# Side-chain changes in an antibody Fv against a Bacteroidota RNA-binding protein

The target, an RNA-binding protein from Bacteroidota (possibly one domain of it): MEFSLQGKPHIELNKLLKLLSIAESGGAANQMISDGHILRNSKIETRKRCKLIIGDVIAIQDQDVTILITT

The starting Fv, heavy and light variable domains: VH: QVQLVQSGAEVKKPGASVKVSCKASGYNFLLNFMHWVRQAPGQGLEWMGKIPLSSGITKYAPRLQDRVTMTRDTSTSTVYMELSSLRSEDTAVYYCARGTDEGLNKELLKDYWGQGTTVTVSS VL: DVVMTQSPLSLPVTLGQPASISCKSSQSLNPSNGSTGLNWFQQRPGQSPRRLIYKISNRFSGVPDRFSGSGSGTDFTLKISRVEAEDVGVYYCMQKLNRLRTFGQGTRLEIK

Computed backbone of the complex, before any changes:
């Protein structure tokens, strides 16, 4: 899927997971990230507030979701 | 729209390998996961593994991880499943399947299945 | 490994009557991310499987409201409120824990 930043310079990884209902809460999002369930640009991302920018590819492996960050 | 077309039926001897292809048509190939599921005659479904098409970092069912390899070719929008050291128990229909997941609103949830590829392992 | 056990394995049902299929997991499906990846699939005769239910109780697109899912922990149920002729087929539960997927054995629903 694609996610538009709608003119913002970035979105934090944990906020994206909550916003898209991939995680039920900020705490659940943080747990998913720290447990290594999230890939950013094909590498495990453990930084909970990682700033995602245009062109970032996020994969949520347990939920079979890939997100492209767009304008 | 996504369409999954698999390679044709194969007959193999025990100890051989088989490589089944699954060609996806659609512009968002890299934004997807591909699963492989098999079904022996008269039996239930068995999940074999998955490949995120963006990273290629696979996860295999533990029973099969020593014999299965999944790859993709992004230039042809094709996913491959290779199963080695074939046994008669590997006789099955092999499916590729693509889906988007439960974390999204239901208007975005779409599943696609290939037509299946029959693999027969016989002496 | 998570084992998924379905019962019954064969379910003859009179047309228009309810049907209920049980699925039990060998371990709890309450993941740390706050979601439970328990799916139900239908395979009609001669067809590829299709997803009916995701996250225990959510109907997939195009699935009639006579299908419902429920459960928690290790015990899950698929219900069909009024069985129709098109519902003939095999039903599978599937777990989604730790990036793995495991199907139950299947329940064959037939019209008697």
């Amino acid at each position: 899927m694609e996610f538009s930043l709608q003119g913002k310079p970035h979105i934090e990884l944990n906020k994206l997971l909550k916003l898209l209902s991939i995680a039920e809460s900020g705490g659940a999002a943080n747990q998913m990230i720290s447990d290594g369930h999230i890939l950013r640009n094909s590498k495990i991302e453990t930084r909970k507030r990682c700033k995602l920018i245009i062109g970032d590819v996020i994969a949520i492996q347990d939920q079979d979701v890939t997100i492209l960050i767009t304008t | 729209q996504v369409q999954l077309v698999q390679s044709g039926a194969e007959v193999k001897k025990p100890g051989a390998s088989v490589k089944v292809s699954c060609k996806a048509s659609g512009y968002n190939f890299l934004l997807n996961f591909m699963h492989w599921v098999r079904q022996a005659p008269g039996q239930g479904l068995e999940w074999m593994g998955k490949i995120p098409l963006s990273s290629g970092i696979t996860k295999y069912a533990p029973r099969l991880q020593d014999r299965v390899t999944m790859t993709r070719d992004t230039s042809t929008s094709t996913v491959y499943m290779e199963l080695s050291s074939l046994r008669s128990e590997d006789t099955a229909v092999y499916y590729c399947a693509r889906g988007t997941d439960e974390g999204l609103n239901k208007e975005l949830l779409k599943d696609y299945w290939g037509q299946g590829t029959t693999v027969t392992v016989s002496s | 490994d998570v084992v998924m056990t379905q019962s019954p394995l064969s379910l003859p049902v009179t047309l228009g009557q309810p049907a209920s299929i049980s699925c039990k997991s060998s371990q709890s499906l309450n993941p740390s991310n706050g979601s439970t990846g328990l799916n139900w699939f239908q395979q009609r005769p001669g067809q590829s499987p299709r997803r009916l239910i995701y996250k225990i109780s959510n109907r997939f697109s195009g699935v009639p409201d006579r299908f419902s899912g429920s459960g928690s922990g290790t015990d899950f149920t698929l219900k069909i409120s009024r069985v129709e002729a098109e519902d003939v087929g095999v039903y599978y539960c599937m777990q989604k824990l730790n990036r793995l997927r495991t199907f139950g054995q299947g329940t064959r629903l037939e019209i008697k």

Binder residues are marked heavy or light, and numbering runs sequentially along each chain. All structures and outcomes here were predicted by a model, not measured in an experiment.

The site centred on target Q61, D62 and Q63, in a short helix, and the following strand with D64, V65, T66 and L68. In the starting design, heavy K50 and light R101 formed salt bridges with target D64, and heavy H35 hydrogen-bonded to it. Heavy L31, F33 and D101 lay along this stretch, with light R99 beside the helix. Heavy S55 met target S42, and heavy L104 met target M1.

Each trial was made on, and compared with, the best design so far, called the template.

## 1. Heavy S55R

Heavy S55R was predicted to be deleterious. The serine, in CDR-H2, had rested against target loop residue S42, whereas the arginine variant could not be placed reliably on the target. A long, charged side chain may have been hard to accommodate there. The template kept its serine.

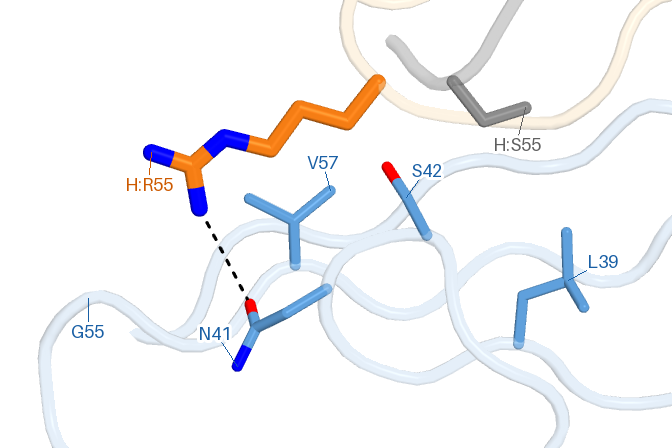
Heavy S55R with target L39, S42 and V57, showing the old side chain in gray, the new one in orange and target residues in blue. Throughout, dashed lines are the polar contacts of just the one model drawn; the description keeps to bonds found in a majority of the models.

## 2. Heavy L31Y

With heavy L31Y, in CDR-H1, the design ranked lower. Leucine had packed against target T66 and L68, and tyrosine left the binding geometry uncertain. The larger, more rigid ring plausibly fitted this strand surface poorly, and the change was dropped.

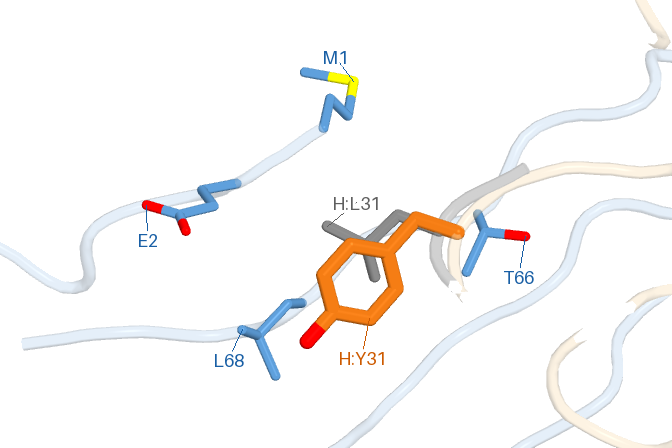
Heavy L31Y with target M1, E2, T66 and L68.

## 3. Light N33W

Light N33W ranked higher and became part of the template. In CDR-L1, asparagine had only grazed target M32. Tryptophan lay against target A28, Q31, M32 and H37, and nearby light S35 gained a hydrogen bond to target E24. The broad indole ring probably helped by covering surface that a small polar side chain could not reach.

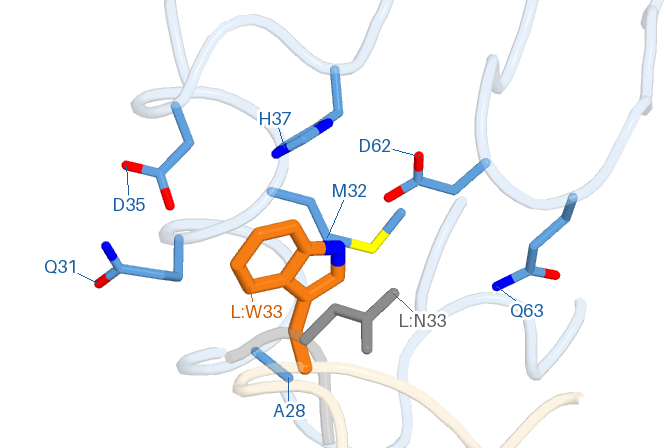
Light N33W with target A28, Q31, M32 and H37.

## 4. Heavy P52N

Heavy P52N, in CDR-H2, was predicted to be strongly deleterious. Proline had made no consistent target contact, and asparagine only brushed target A59. Elsewhere, heavy F33 lost its packing on target Q61, light R99 its hydrogen bond to that residue, and heavy S55 its contact with target S42. Proline restricts the backbone, so replacing it in this template may have shifted how the loops sat. The variant was set aside.

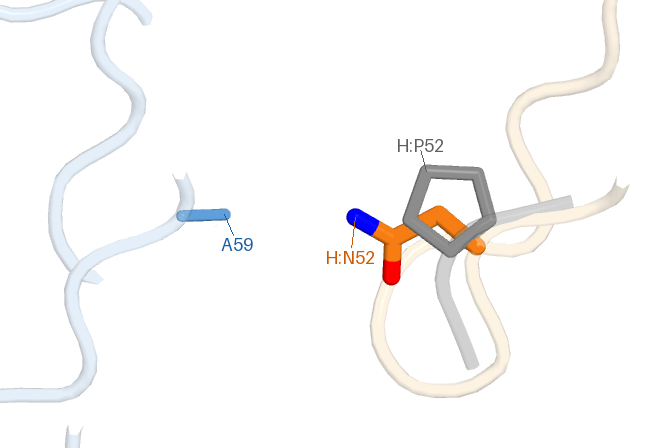
Heavy P52N with target A59.

## 5. Heavy D101E

The prediction for heavy D101E was neutral, so the template stood. This CDR-H3 aspartate had packed against target V65, while glutamate skimmed target Q63, D64 and V65. Lengthening the side chain still left a negative charge near a hydrophobic valine and an acidic residue, which may be why little changed.

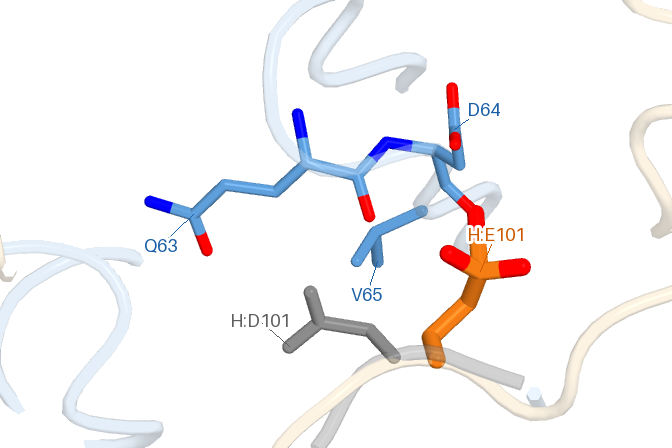
Heavy D101E with target Q63, D64 and V65.

## 6. Heavy N32Y

Heavy N32Y ranked about level with the template and was not kept. Both asparagine and tyrosine made only marginal contact with target T66 from CDR-H1, and the neighbouring heavy L31 lost its packing on that threonine. The added ring apparently found no useful surface to cover.

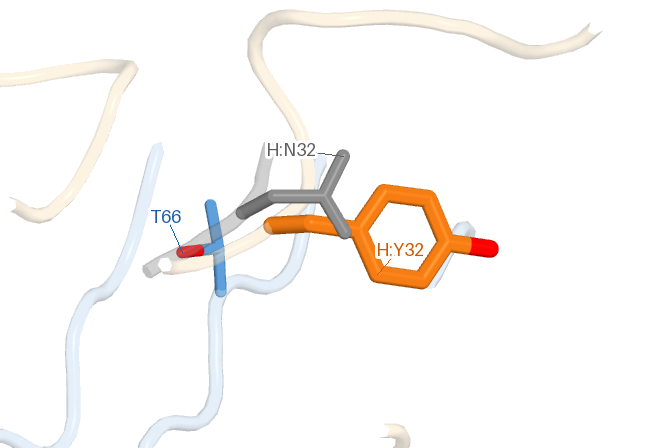
Heavy N32Y with target T66.

## 7. Heavy P52N and light N98G

Together, heavy P52N and light N98G were predicted to be beneficial, and both were carried forward. Unlike the proline, heavy N52 hydrogen-bonded to target Q61. Light position 98, in CDR-L3, stayed at the fringe of target D62. Light K96 gained a salt bridge with target D64, and light W33 exchanged contact with target Q31 for Q63. Heavy L31 and S55 lost their packing on target T66 and S42, respectively.

Heavy P52N alone had ranked far lower on this same template, so its effect depended on context. Glycine's flexibility may have let the Fv settle where the asparagine could reach a partner, but light N98G was never tested alone.

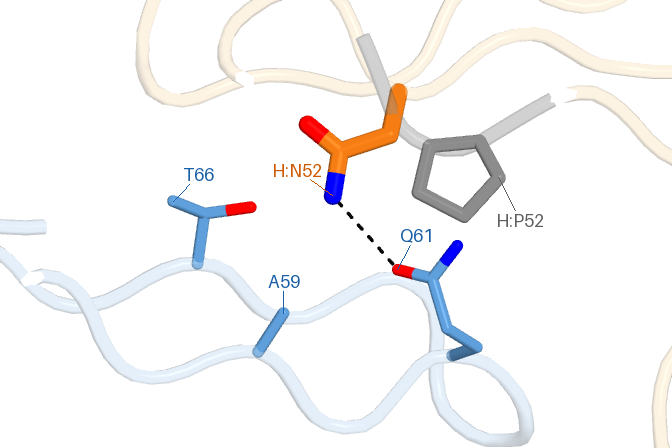
Heavy P52N with target A59, Q61 and T66.

## 8. Heavy L31N and light L97I

The pair heavy L31N and light L97I ranked far lower and was discarded. Heavy L31 had packed against target M1 and L68, while light L97, in CDR-L3, had made no consistent contact. The variant yielded no dependable model of the complex. A polar amide would be a poor partner for those hydrophobic target residues, although the light-chain change could also have disturbed its own loop.

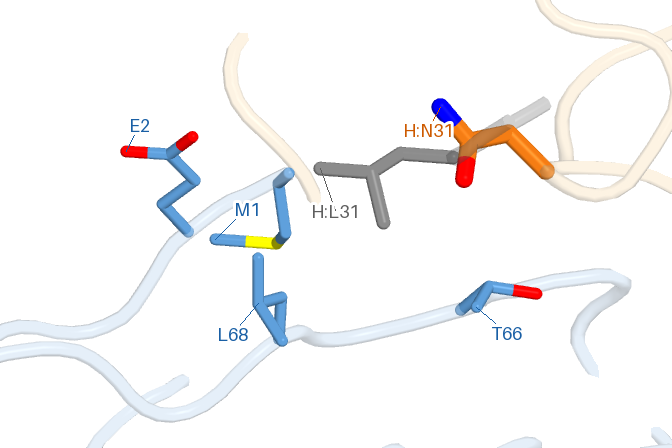
Heavy L31N with target M1, E2, T66 and L68.

## 9. Heavy D101V

Heavy D101V was predicted to be beneficial and entered the template. The aspartate had by now been only in glancing contact with target V65, and valine packed against it. Since glutamate had been neutral on an earlier template, the likely lesson was that a nonpolar surface suited this spot better than an acid of either length.

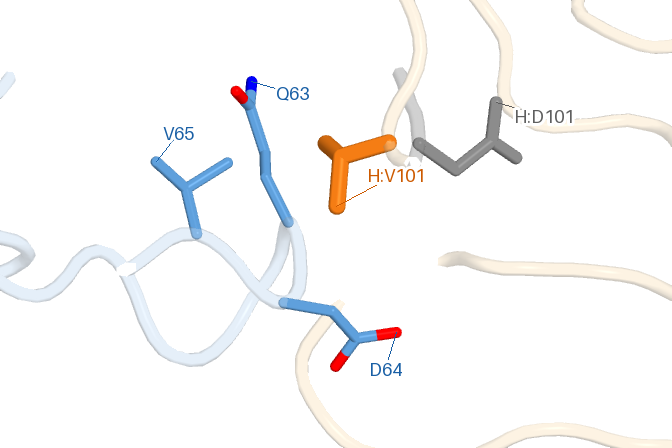
Heavy D101V with target Q63, D64 and V65.

## 10. Light R101K

Light R101K, in CDR-L3, ranked far lower. Arginine had combined a salt bridge to target D64 with a hydrogen bond to the backbone of target D62. Lysine preserved only the salt bridge. Positive charge alone thus seemed insufficient: arginine's flat guanidinium group can span neighbouring acceptors that lysine's compact amine may not reach together. Arginine was retained.

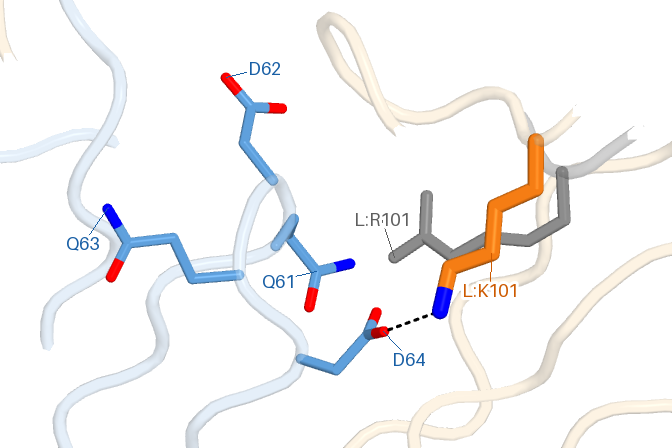
Light R101K with target Q61, D62, Q63 and D64.

## 11. Light R99H

For light R99H, also in CDR-L3, the prediction was strongly deleterious, and the template was unchanged. Arginine had lain against target Q61 and D62, whereas histidine contacted only Q61. The ring may have fitted awkwardly beside the helix, but this modest contact difference did not explain the size of the drop.

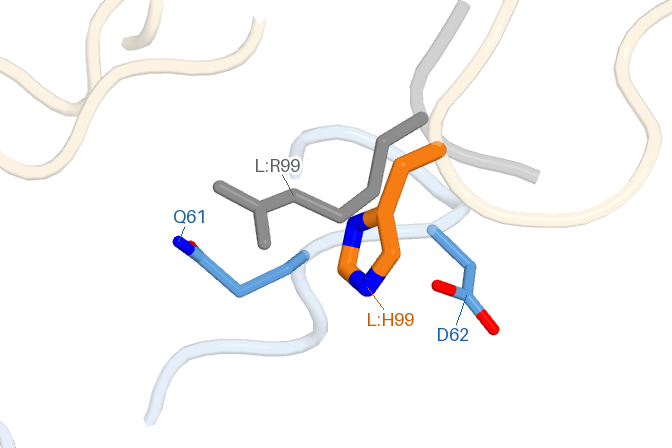
Light R99H with target Q61 and D62.

## 12. Light W33N and light R101N

Combining light W33N with light R101N was predicted to be strongly deleterious, and neither was kept. The tryptophan had covered target M32, H37, I60, D62 and Q63 and hydrogen-bonded to H37. The arginine had engaged target D64 and the backbone of D62. With short amides at both positions, no reliable placement emerged. Either loss could have contributed, and this trial could not separate them.

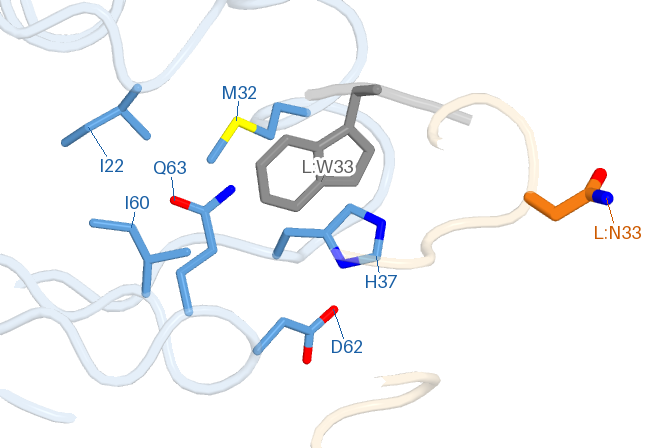
Light W33N, with the variant laid onto the earlier design's pose, beside target M32, H37, I60, D62 and Q63.

## 13. Light W33N

On its own, light W33N ranked lower, so tryptophan stayed. Asparagine made no lasting target contact, giving up the ring's broad packing and its hydrogen bond to target H37. This agreed with trial 3. The drop was smaller than in trial 12, suggesting that light R101N had added a cost there.

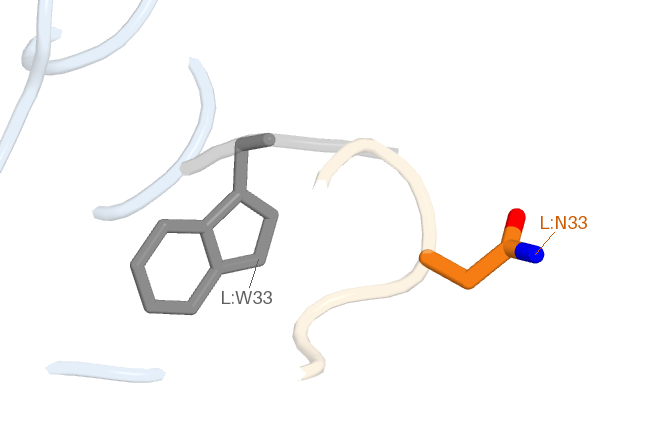
Light W33N, with the old binder laid onto the new pose and no target residue close enough to draw.

## 14. Light R99D

Light R99D was predicted to be neutral and was not adopted. In place of arginine's packing on target Q61 and D62, aspartate put a negative charge near that of D62. Like charges repel, so the contacts did not account for this tolerance. The result implied that positive charge was dispensable here, and that its loss was unlikely to explain the histidine outcome.

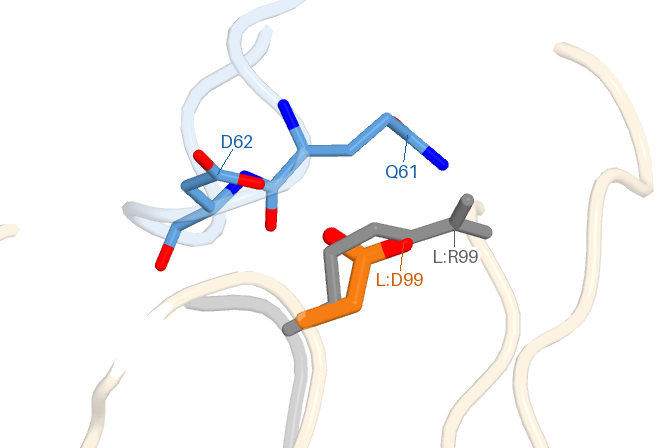
Light R99D with target Q61 and D62.

## 15. Heavy G103Y

Heavy G103Y left the ranking essentially unchanged. The CDR-H3 glycine had made no stable contact, while tyrosine packed against target I22, Q63 and V65 and hydrogen-bonded to Q63. These additions brought no predicted advantage, perhaps because the loop paid a conformational price for losing glycine. The template remained as it was.

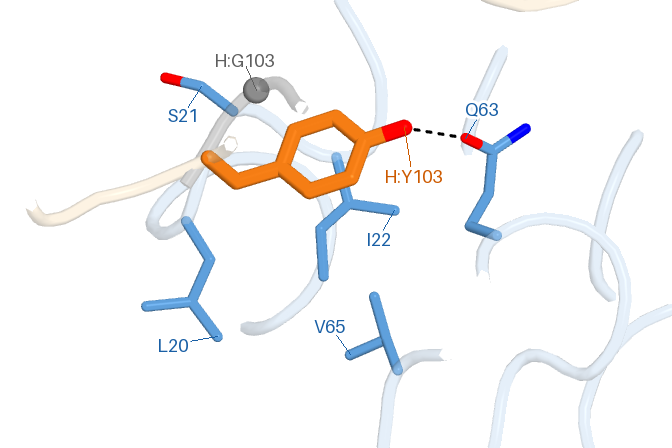
Heavy G103Y with target I22, Q63 and V65.

## 16. Heavy L53P

With heavy L53P the design ranked higher and became the template. Neither leucine nor proline made steady contact with the target, but the adjacent heavy N52 gained a hydrogen bond to target T66. Proline probably acted indirectly, holding CDR-H2 in a shape that presented its neighbour to the strand.

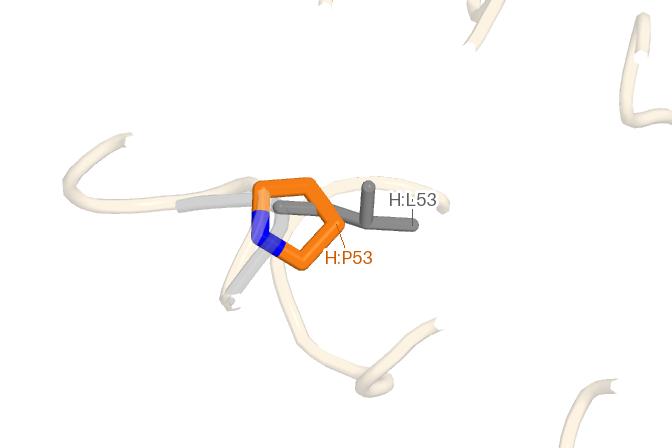
Heavy L53P, with no target residue close enough to draw.

## 17. Heavy L31I

Heavy L31I ranked far lower and was rejected. Leucine had packed against target M1, T66 and L68, whereas isoleucine made only a backbone-to-backbone hydrogen bond with T66. Heavy N52 also lost its hydrogen bond to target Q61, and heavy L104 its packing on target V65. Isoleucine is similarly hydrophobic but branches closer to the backbone. Taken with the tyrosine and asparagine variants, this suggested a need for leucine's shape as well as its nonpolar character.

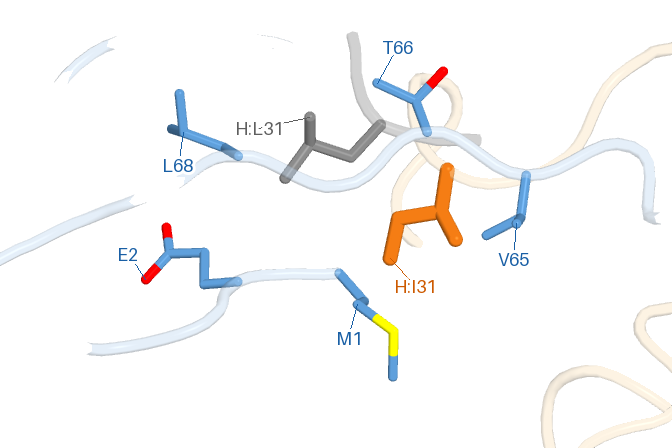
Heavy L31I with target M1, V65, T66 and L68.

## 18. Light R99T

Light R99T was predicted to be neutral, and arginine stayed in the template. Threonine packed against target Q61 and D62, as arginine had. A small uncharged residue apparently served about as well, leaving histidine as the only replacement tried here that ranked lower.

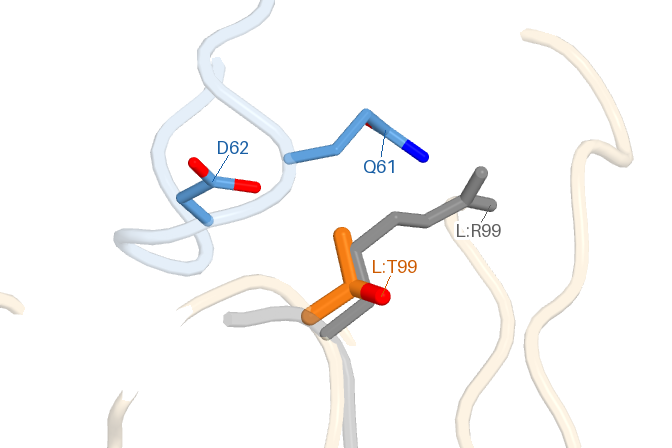
Light R99T with target Q61 and D62.

## The final design and what the target favored

The best design overall was the template from trial 16: VH: QVQLVQSGAEVKKPGASVKVSCKASGYNFLLNFMHWVRQAPGQGLEWMGKINPSSGITKYAPRLQDRVTMTRDTSTSTVYMELSSLRSEDTAVYYCARGTVEGLNKELLKDYWGQGTTVTVSS VL: DVVMTQSPLSLPVTLGQPASISCKSSQSLNPSWGSTGLNWFQQRPGQSPRRLIYKISNRFSGVPDRFSGSGSGTDFTLKISRVEAEDVGVYYCMQKLGRLRTFGQGTRLEIK

It carried heavy P52N, L53P and D101V with light N33W and N98G. It ranked far higher than the start, and its interface was predicted with confidence.

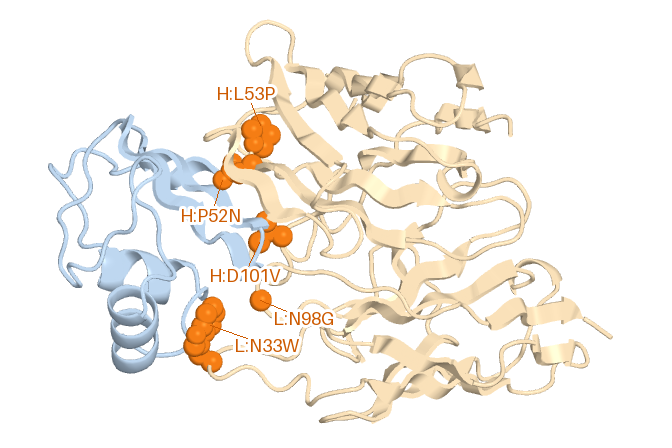
The whole final complex, with the target in pale blue, the binder in pale orange and side chains that differ from the start as orange spheres.

The predictions favored a polar centre built around target D64, with salt bridges from heavy K50 and light R101 and a hydrogen bond from heavy H35. Of these, only light R101 was varied, and arginine, which also reached the target backbone, was strongly preferred to lysine.

Around that centre, they favored well-fitted hydrophobic side chains: leucine at heavy 31 against target M1, T66 and L68, valine at heavy 101 against target V65, and tryptophan at light 33 against target M32, H37 and Q63. Heavy F33, heavy L104 and light K96 added packing but went untested. Heavy N52 supplied hydrogen bonds to target Q61 and T66. It was favored only alongside light G98, and heavy P53 appeared to support it.

Light 99 tolerated arginine, aspartate or threonine, and tyrosine at heavy 32 or 103 offered no predicted gain. The predictions argued against arginine at heavy 55, histidine at light 99, asparagine at light 33, and even the conservative replacements tried at heavy L31 and light R101.